# Reshaping a nanobody against an N-acetyltransferase domain

An aspartate on a beta strand sits at the heart of this binding site, with aromatic side chains and an arginine nearby. The target is an N-acetyltransferase domain-containing protein from the Terrabacteria group, and the binder is a nanobody.

Target sequence: MVPGNTDIANYSSFNNMVDRLNCSEVDEGFVPTTTLFYFKDSIIIGAVDIRHQLNDKLSNIGGHVGYGVAKSYRGKGYATILLEKALDELKTLNVEVVLMTCNPLNFASQTVMKKCGGYQIESYIKKNGKPVHRYHIPNTK

Starting binder: QVQLQESGGGLVQPGGSLRLSCAASGTDYILLHLGWYRQAPGKERELVASIGFVGMADYAESVEGRFTISRDNVKNTLYLQMNSLKPEDTAMYYCRDFRSGSWGQGTQVTVSS

This is the structural model for those sequences.
Amino acid sequence: MVPGNTDIANYSSFNNMVDRLNCSEVDEGFVPTTTLFYFKDSIIIGAVDIRHQLNDKLSNIGGHVGYGVAKSYRGKGYATILLEKALDELKTLNVEVVLMTCNPLNFASQTVMKKCGGYQIESYIKKNGKPVHRYHIPNTK
Amino acid sequence: QVQLQESGGGLVQPGGSLRLSCAASGTDYILLHLGWYRQAPGKERELVASIGFVGMADYAESVEGRFTISRDNVKNTLYLQMNSLKPEDTAMYYCRDFRSGSWGQGTQVTVSS
């Protein structure tokens, strides 16, 4: 994945570019978000989207954090780094318990959540009857 | 300057489905948050769904469970899969790049019995 020249040519570390989408207060049902990127050799190898707060729906499915790692860089610890940086960002927003959700078959993501201190809480059952695993990650201190 | 072009609108019966696409071009920066808005005649434009770079999506309550937003970061294309369409979904649908504030030209969706 190779983004445009202007954004990438100037980045050499995870926090070189941050987009803070402040959704308008008139857009009910939506929450503010931040995206952080991990750059290596001028390419994006991973990113994390961070919701600053949850509404009722997101407290059931969705949670605070979603991340992705480019296919060729998976299994090398970058997901843990991305989640740790997301936790740091959420700490500055006074989010003391981070919620993440995932497909029960996403074992890699669940491993990363546990490495970061996460523990499973009660699953949510979607309208189609399929469960969503939910994790709390303590984010104090 | 980013150029946004919607497509995939049309006339469909209640209960039907449509898939909208929004192709982005002419940009030298990363597209971050993207969204689909709609505007029915006589109403204000409203945000229907938004999606972050890694695929975290949010939806308006009125479309939750029926619409799915997605993106292809290689093709710089935003999608809206619309299922179980209702007459009240009739509107002009616009894609938006939140970073630049740019809008597409819109694509009409009409749901009628």

Every structure and every effect on binding described here comes from computation rather than experiment. Numbering runs sequentially along each chain, not by an antibody scheme.

At the start, binder F53 and V54 in CDR2 make backbone hydrogen bonds to that aspartate, D49, while binder D58 forms a salt bridge with target R51. Each trial mutates the incumbent, the best design so far.

## Trial 1: G52->F + A57->L

What do larger hydrophobic residues do in CDR2? The variant is predicted to bind far worse. Binder G52 originally grazes target D49, and binder A57 makes a backbone hydrogen bond to target R51. Crowding is plausible, but the variant cannot be placed reliably.

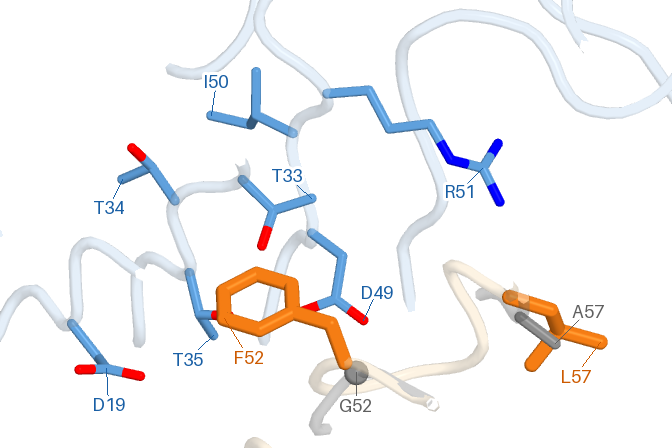
G52->F + A57->L overlaid on the earlier pose near target D49 and R51, with old side chains gray, new ones orange and target residues blue. The close-ups each come from a single predicted structure, whose polar contacts are dashed; a bond that most other predictions lack is treated as absent in the text.

## Trial 2: I30->N + H33->I + D58->W + Y59->F

How does redistributing polarity across CDR1 and CDR2 fare? It is predicted to weaken binding greatly, and no dependable pose emerges. Isoleucine cannot reproduce the histidine's hydrogen bond to target T33, nor tryptophan the salt bridge to target R51, so either loss could contribute.

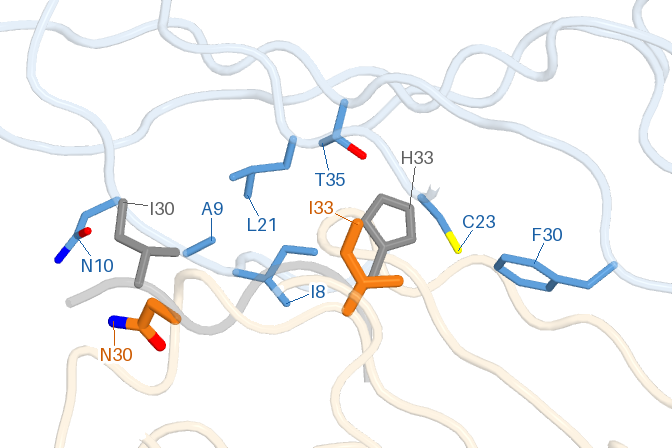
I30->N + H33->I beside target I8, L21 and F30.

## Trial 3: Y29->F + I30->T + V54->T + D58->E

Do modest changes in shape matter? Together these are predicted to impair binding severely, leaving the new contacts uncertain. Binder V54 normally rests against target A47 and Y67, and binder I30 against target I8, M17 and F37. Threonine may be too polar for those surfaces.

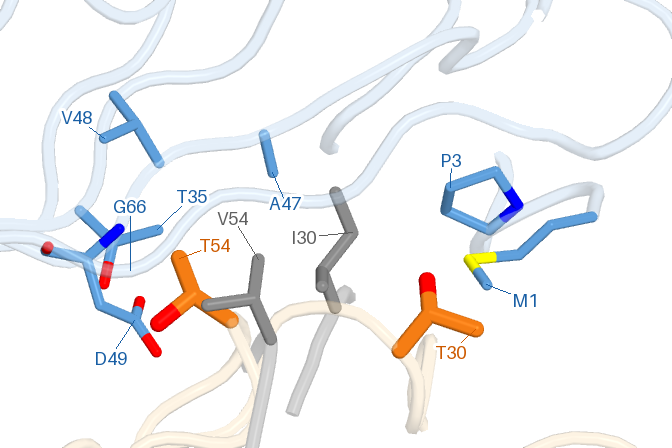
V54->T + I30->T laid onto the earlier pose, with target A47, D49 and G66.

## Trial 4: M56->R

What happens when this CDR2 methionine becomes arginine? The design is predicted to bind about as well, and the incumbent stays. Arginine keeps contact with target V65 and G66 and hydrogen bonds to the backbone of target G62. That gain may be offset by the like charge of target R51 nearby, and by a shift that costs binder F53 and A57 their backbone hydrogen bonds.

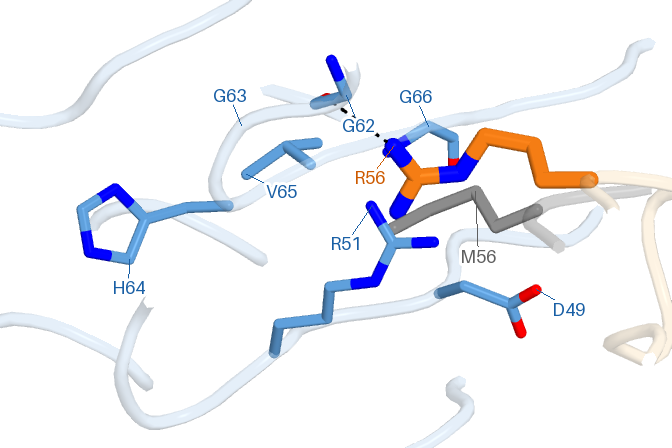
M56->R among target R51, G62, V65 and G66.

## Trial 5: L32->Y + M56->E

What about an acid there, with a tyrosine in CDR1? This pair is predicted to bind much worse and has no trustworthy pose. Glutamate may be repelled by target D49, which the methionine contacts, or tyrosine may not fit the leucine's place against target D19 and F37.

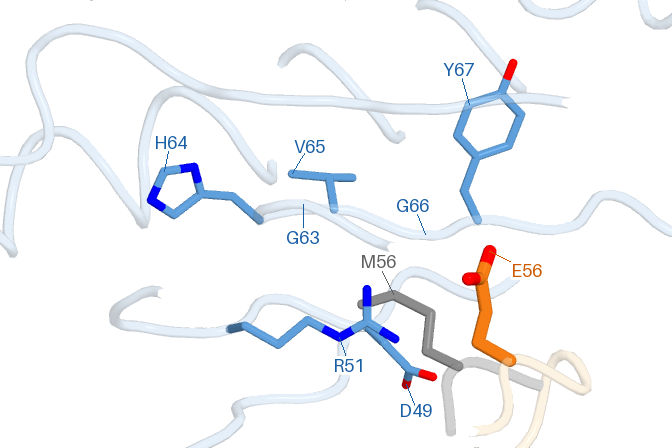
M56->E near target D49, R51 and V65.

## Trial 6: Y29->F + H33->Q + V54->L + R99->G

How do mutations in all three loops combine? They are predicted to weaken binding sharply. Binder Y29 and R99 have no steady target partners, so suspicion falls on H33 and V54, which do. Leucine might overfill the valine's space, though the modelled placement is too uncertain to tell.

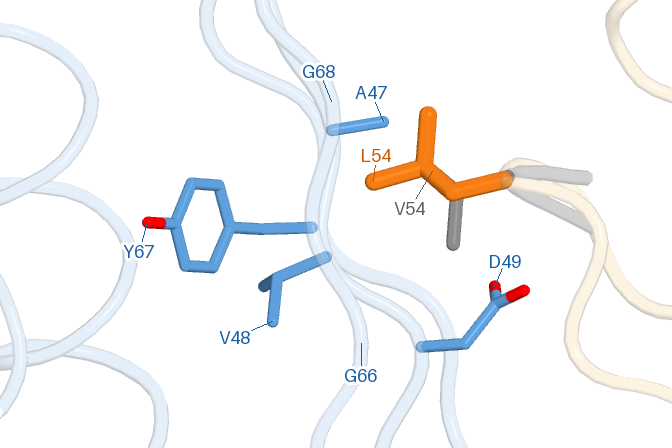
V54->L superimposed on the earlier pose, with target A47, D49 and Y67.

## Trial 7: H33->G + G52->N + F53->Y + F98->M

What follows from replacing three rings and a glycine? The result is predicted to bind far worse, with no settled orientation. Binder H33 and F98 originally cover target L21, and binder F53 meets target F37 and A47. Removing rings and adding a hydroxyl could disrupt both hydrophobic patches.

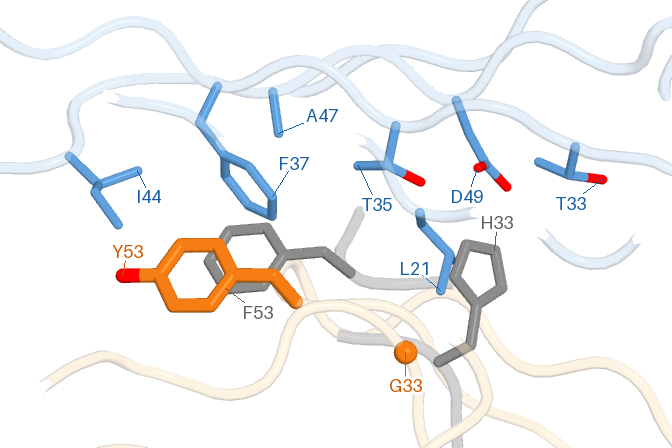
F53->Y + H33->G with target L21, T33, F37 and A47.

## Trial 8: D28->A + H33->Y + G55->R + D58->Y

How does a more positive, more aromatic surface fare? It is predicted to impair binding greatly. No reliable complex shows why, but tyrosine cannot keep binder D58's salt bridge, and arginine adds bulk where binder G55 skims target D49.

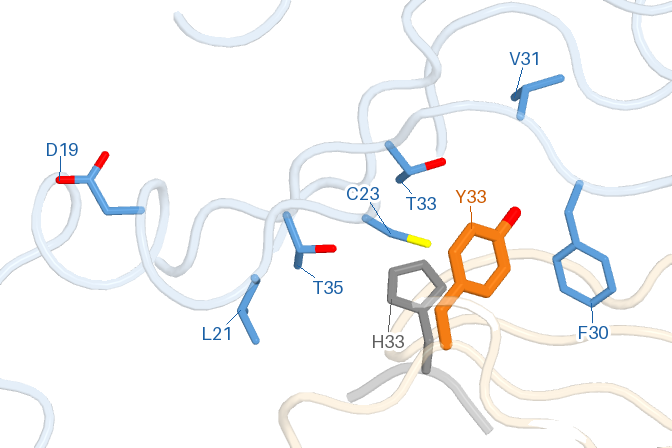
H33->Y near target L21, C23 and T33.

## Trial 9: H33->Q + G52->S + V54->A + M56->W

What if bulk moves within CDR2 while CDR1 gains a glutamine? The variant is predicted to bind worse, so the starting design remains the incumbent.

The pose shifts, with binder S52 hydrogen bonding to target D49 and binder E61 pairing with target K127. However, the alanine loses valine's contacts with target D49 and G66, the glutamine meets target F30 instead of T33, and binder positions 53, 54 and 57 lose their backbone hydrogen bonds. The new polar contacts apparently do not compensate.

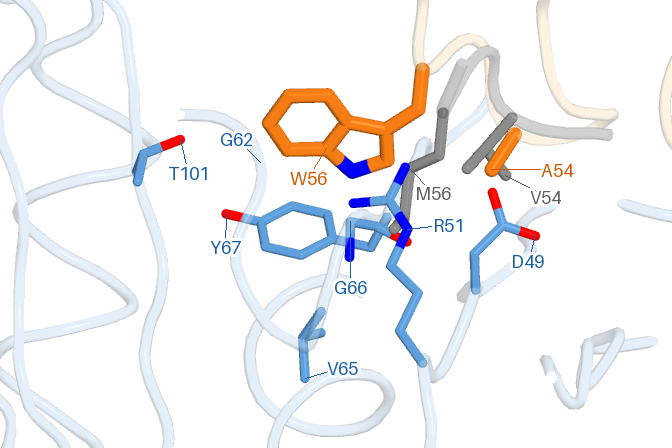
M56->W + V54->A beside target D49, R51, G66 and Y67.

## Trial 10: D28->Q + I30->D + L32->G + Y59->I

What comes of a less hydrophobic CDR1 and an isoleucine in CDR2? The combination is predicted to improve binding and becomes the incumbent.

Binder positions 30 and 32 give up their steady contacts, position 28 still has none, and I59 only brushes target F30 and K57. The pose shifts, bringing binder Y29 against target F39 and binder F53 against target I44. Trimming CDR1 may allow a better seating, but no single mutation can take the credit.

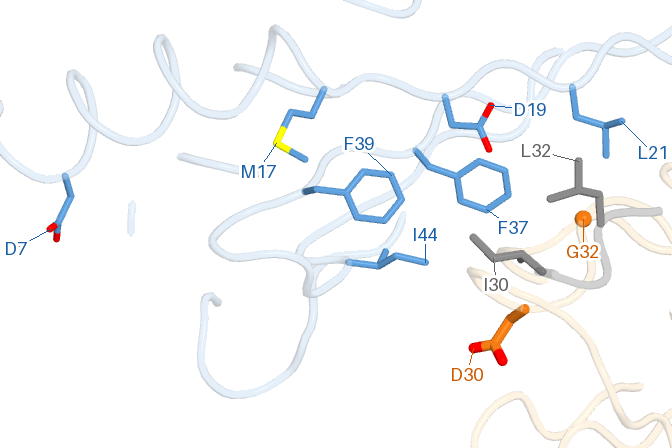
I30->D + L32->G with target M17, D19, F37 and I44.

## Trial 11: H33->Y + S50->N + G55->T + I59->T

How does this incumbent take a set of uncharged polar replacements? They are predicted to weaken binding substantially. The tyrosine still meets target T33 and the asparagine leans on target F30, but the pose moves, separating binder Y29 from target F39 and binder V54 from target G66. These small changes do not fully explain so large a drop.

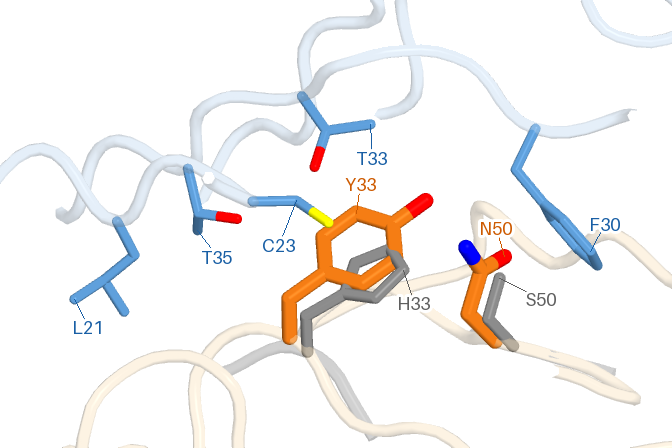
H33->Y + S50->N near target F30 and T33.

## Trial 12: Q28->T + H33->Q

What do threonine and glutamine bring to CDR1? This design is predicted to bind better, and both mutations carry forward.

The incumbent's histidine merely rests against target T33, whereas glutamine hydrogen bonds to it and contacts target C23, although binder Y29 leaves target F39. With binder position 28 still lacking a steady partner, the flexible amide is the likelier contributor. It also appears in trials 6 and 9, so any benefit seems to depend on the surrounding residues.

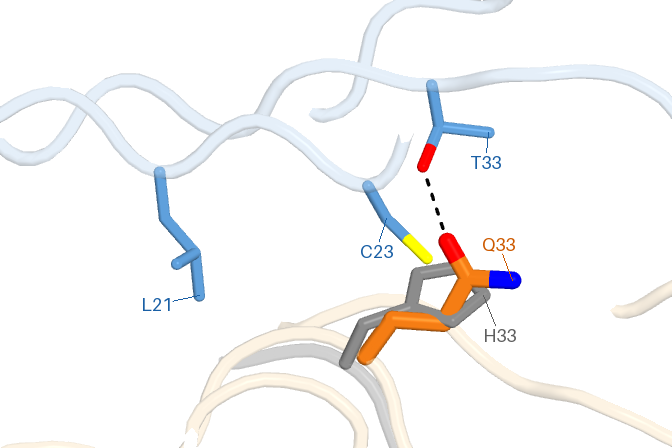
H33->Q beside target L21, C23 and T33.

## Trial 13: V54->F + R96->K

What is the effect of a ring in CDR2 and a lysine in CDR3? The pair is predicted to impair binding severely. Phenylalanine reaches target G46, G68 and V69 but abandons D49, G66 and Y67, and binder positions 53 and 54 both lose their backbone bonds to target D49. The lysine forms a salt bridge with target E25, yet the ring probably pries CDR2 off the strand.

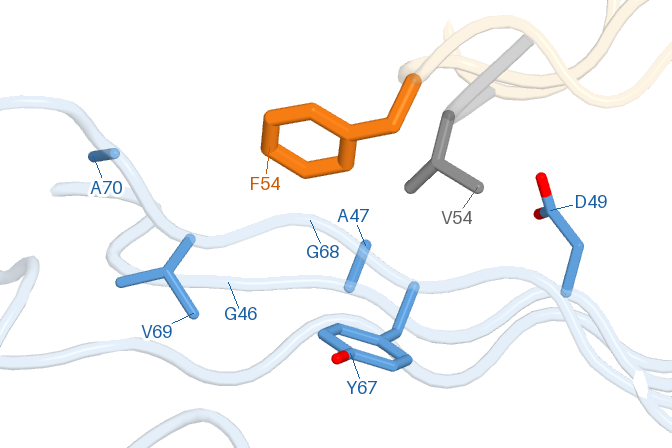
V54->F among target A47, D49, G68 and V69.

## Trial 14: G52->H + D58->Y

How do rings fare elsewhere in CDR2? The variant is predicted to bind far worse and cannot be positioned with confidence. Histidine may crowd target D49, while tyrosine removes the charge that pairs with target R51.

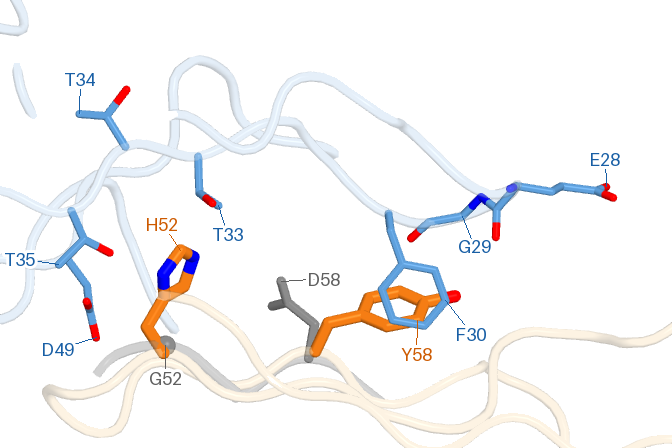
D58->Y + G52->H overlaid on the earlier pose, with target F30, T33 and D49.

## Trial 15: G55->N + R99->K

What does an amide in CDR2 do alongside a swap of bases in CDR3? Together they are predicted to weaken binding. In the incumbent, binder G55 makes a backbone hydrogen bond to target D49, and binder R99 a salt bridge with target D19. Both disappear as the pose shifts, and either loss could matter, though lysine still lies against target L21.

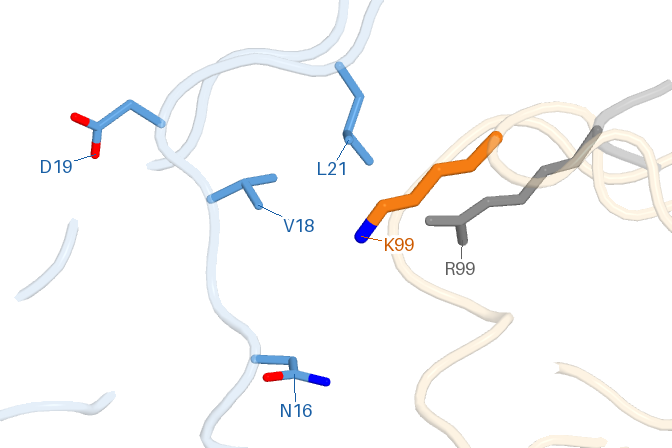
R99->K near target D19 and L21.

## Trial 16: S50->I + V54->Q + G55->K + D58->V

What if CDR2 gets a polar tip and hydrophobic flanks? This is predicted to impair binding greatly, and the model offers no credible arrangement. Long side chains may not fit where valine and glycine approach target D49, and the salt bridge to target R51 can no longer form.

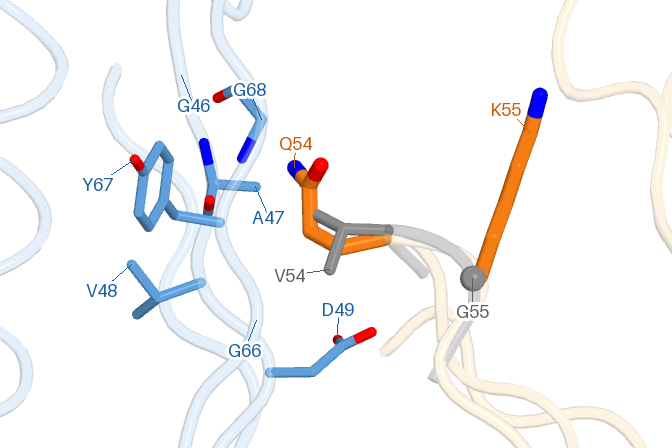
V54->Q + G55->K laid onto the earlier pose, with target A47, D49 and Y67.

## Trial 17: D30->I

What happens when CDR1 regains its original isoleucine? The mutation is predicted to strengthen binding, giving a new incumbent.

The aspartate by now touches target I44, while isoleucine nestles among target F14, F37 and I44. As the pose adjusts, binder F53 gains target I8 and binder M56 trades target G66 for I50, though binder R99 loses its salt bridge. This lone mutation earns the credit, probably because a nonpolar side chain suits that hydrophobic patch. Trial 10 may therefore have gained despite its aspartate.

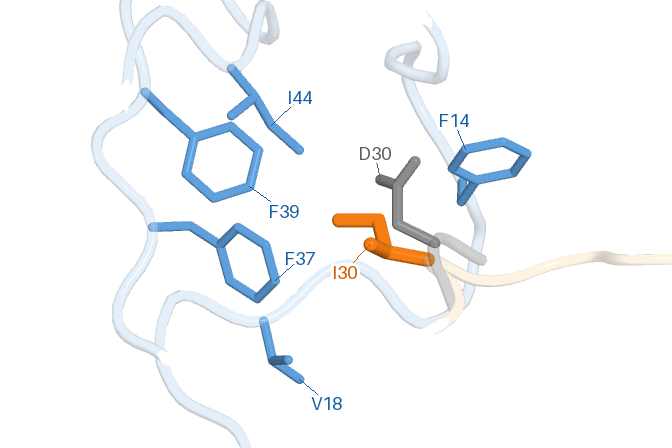
D30->I with the old binder laid onto the new pose, beside target F14, F37 and I44.

## Trial 18: F53->L + V54->T + D58->Y + I59->D

What comes of moving CDR2's acid one position along while altering its tip? The design is predicted to bind much worse, and its pose is unresolved. Leucine may cover less of target I8, F37, I44 and A47 than phenylalanine does, and the relocated acid may miss target R51.

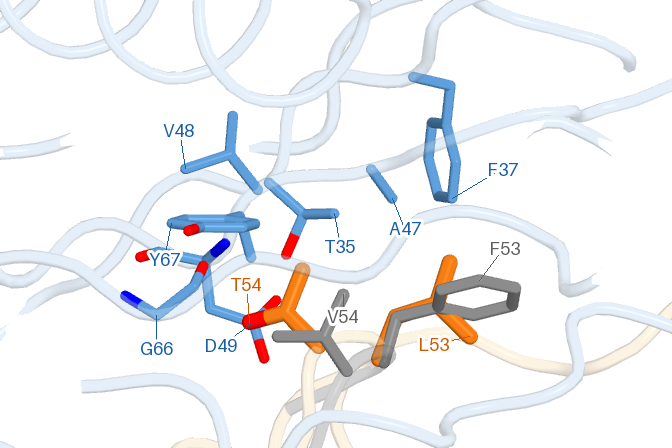
V54->T + F53->L superimposed on the earlier pose, with target F37, A47 and D49.

## The design with D28->T + L32->G + H33->Q + Y59->I

The incumbent from trial 17 is the best overall. It is predicted to bind far better than the starting nanobody, with a confidently modelled interface.

Final binder: QVQLQESGGGLVQPGGSLRLSCAASGTTYILGQLGWYRQAPGKERELVASIGFVGMADIAESVEGRFTISRDNVKNTLYLQMNSLKPEDTAMYYCRDFRSGSWGQGTQVTVSS

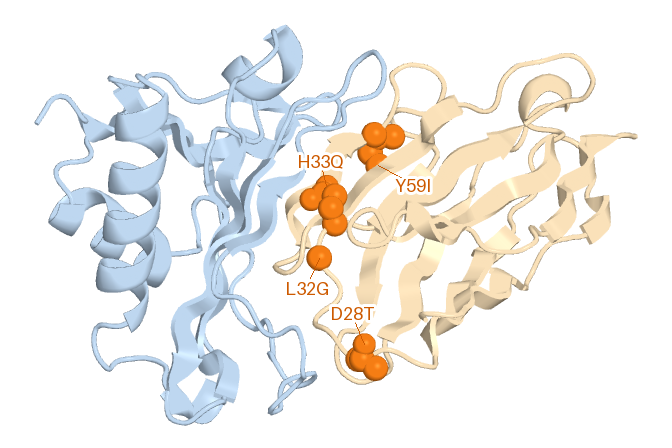
The whole final complex, with the target pale blue, the binder pale orange and side chains that differ from the start as orange spheres.

## What this target wants from a binder

The predictions favor a CDR2 that lies close along the target strand, with binder F53, V54 and M56 making backbone hydrogen bonds to target D49, and binder A57 to target R51. On the binder, the preferred pattern is phenylalanine at 53, a compact hydrophobic residue at 54, glycines at 52 and 55, and aspartate at 58 for the salt bridge. Position 56 accepts a long, flexible side chain, either methionine or arginine.

Around this core, the predictions favor hydrophobic I30 against target F14, F37 and I44, and a glutamine at binder position 33 bonding to target T33, in a loop with glycine at 32. Binder L47 and S50 cover target F30, while binder E64 and R96 pair with target K57 and E25, respectively.

The predictions argue against enlarging the CDR2 glycines, changing the size or polarity of binder V54, or replacing binder D58. Those mutations always come with others, so each warning is an inference. Above all, they disfavor adding side-chain contacts at the expense of CDR2's backbone hydrogen bonds.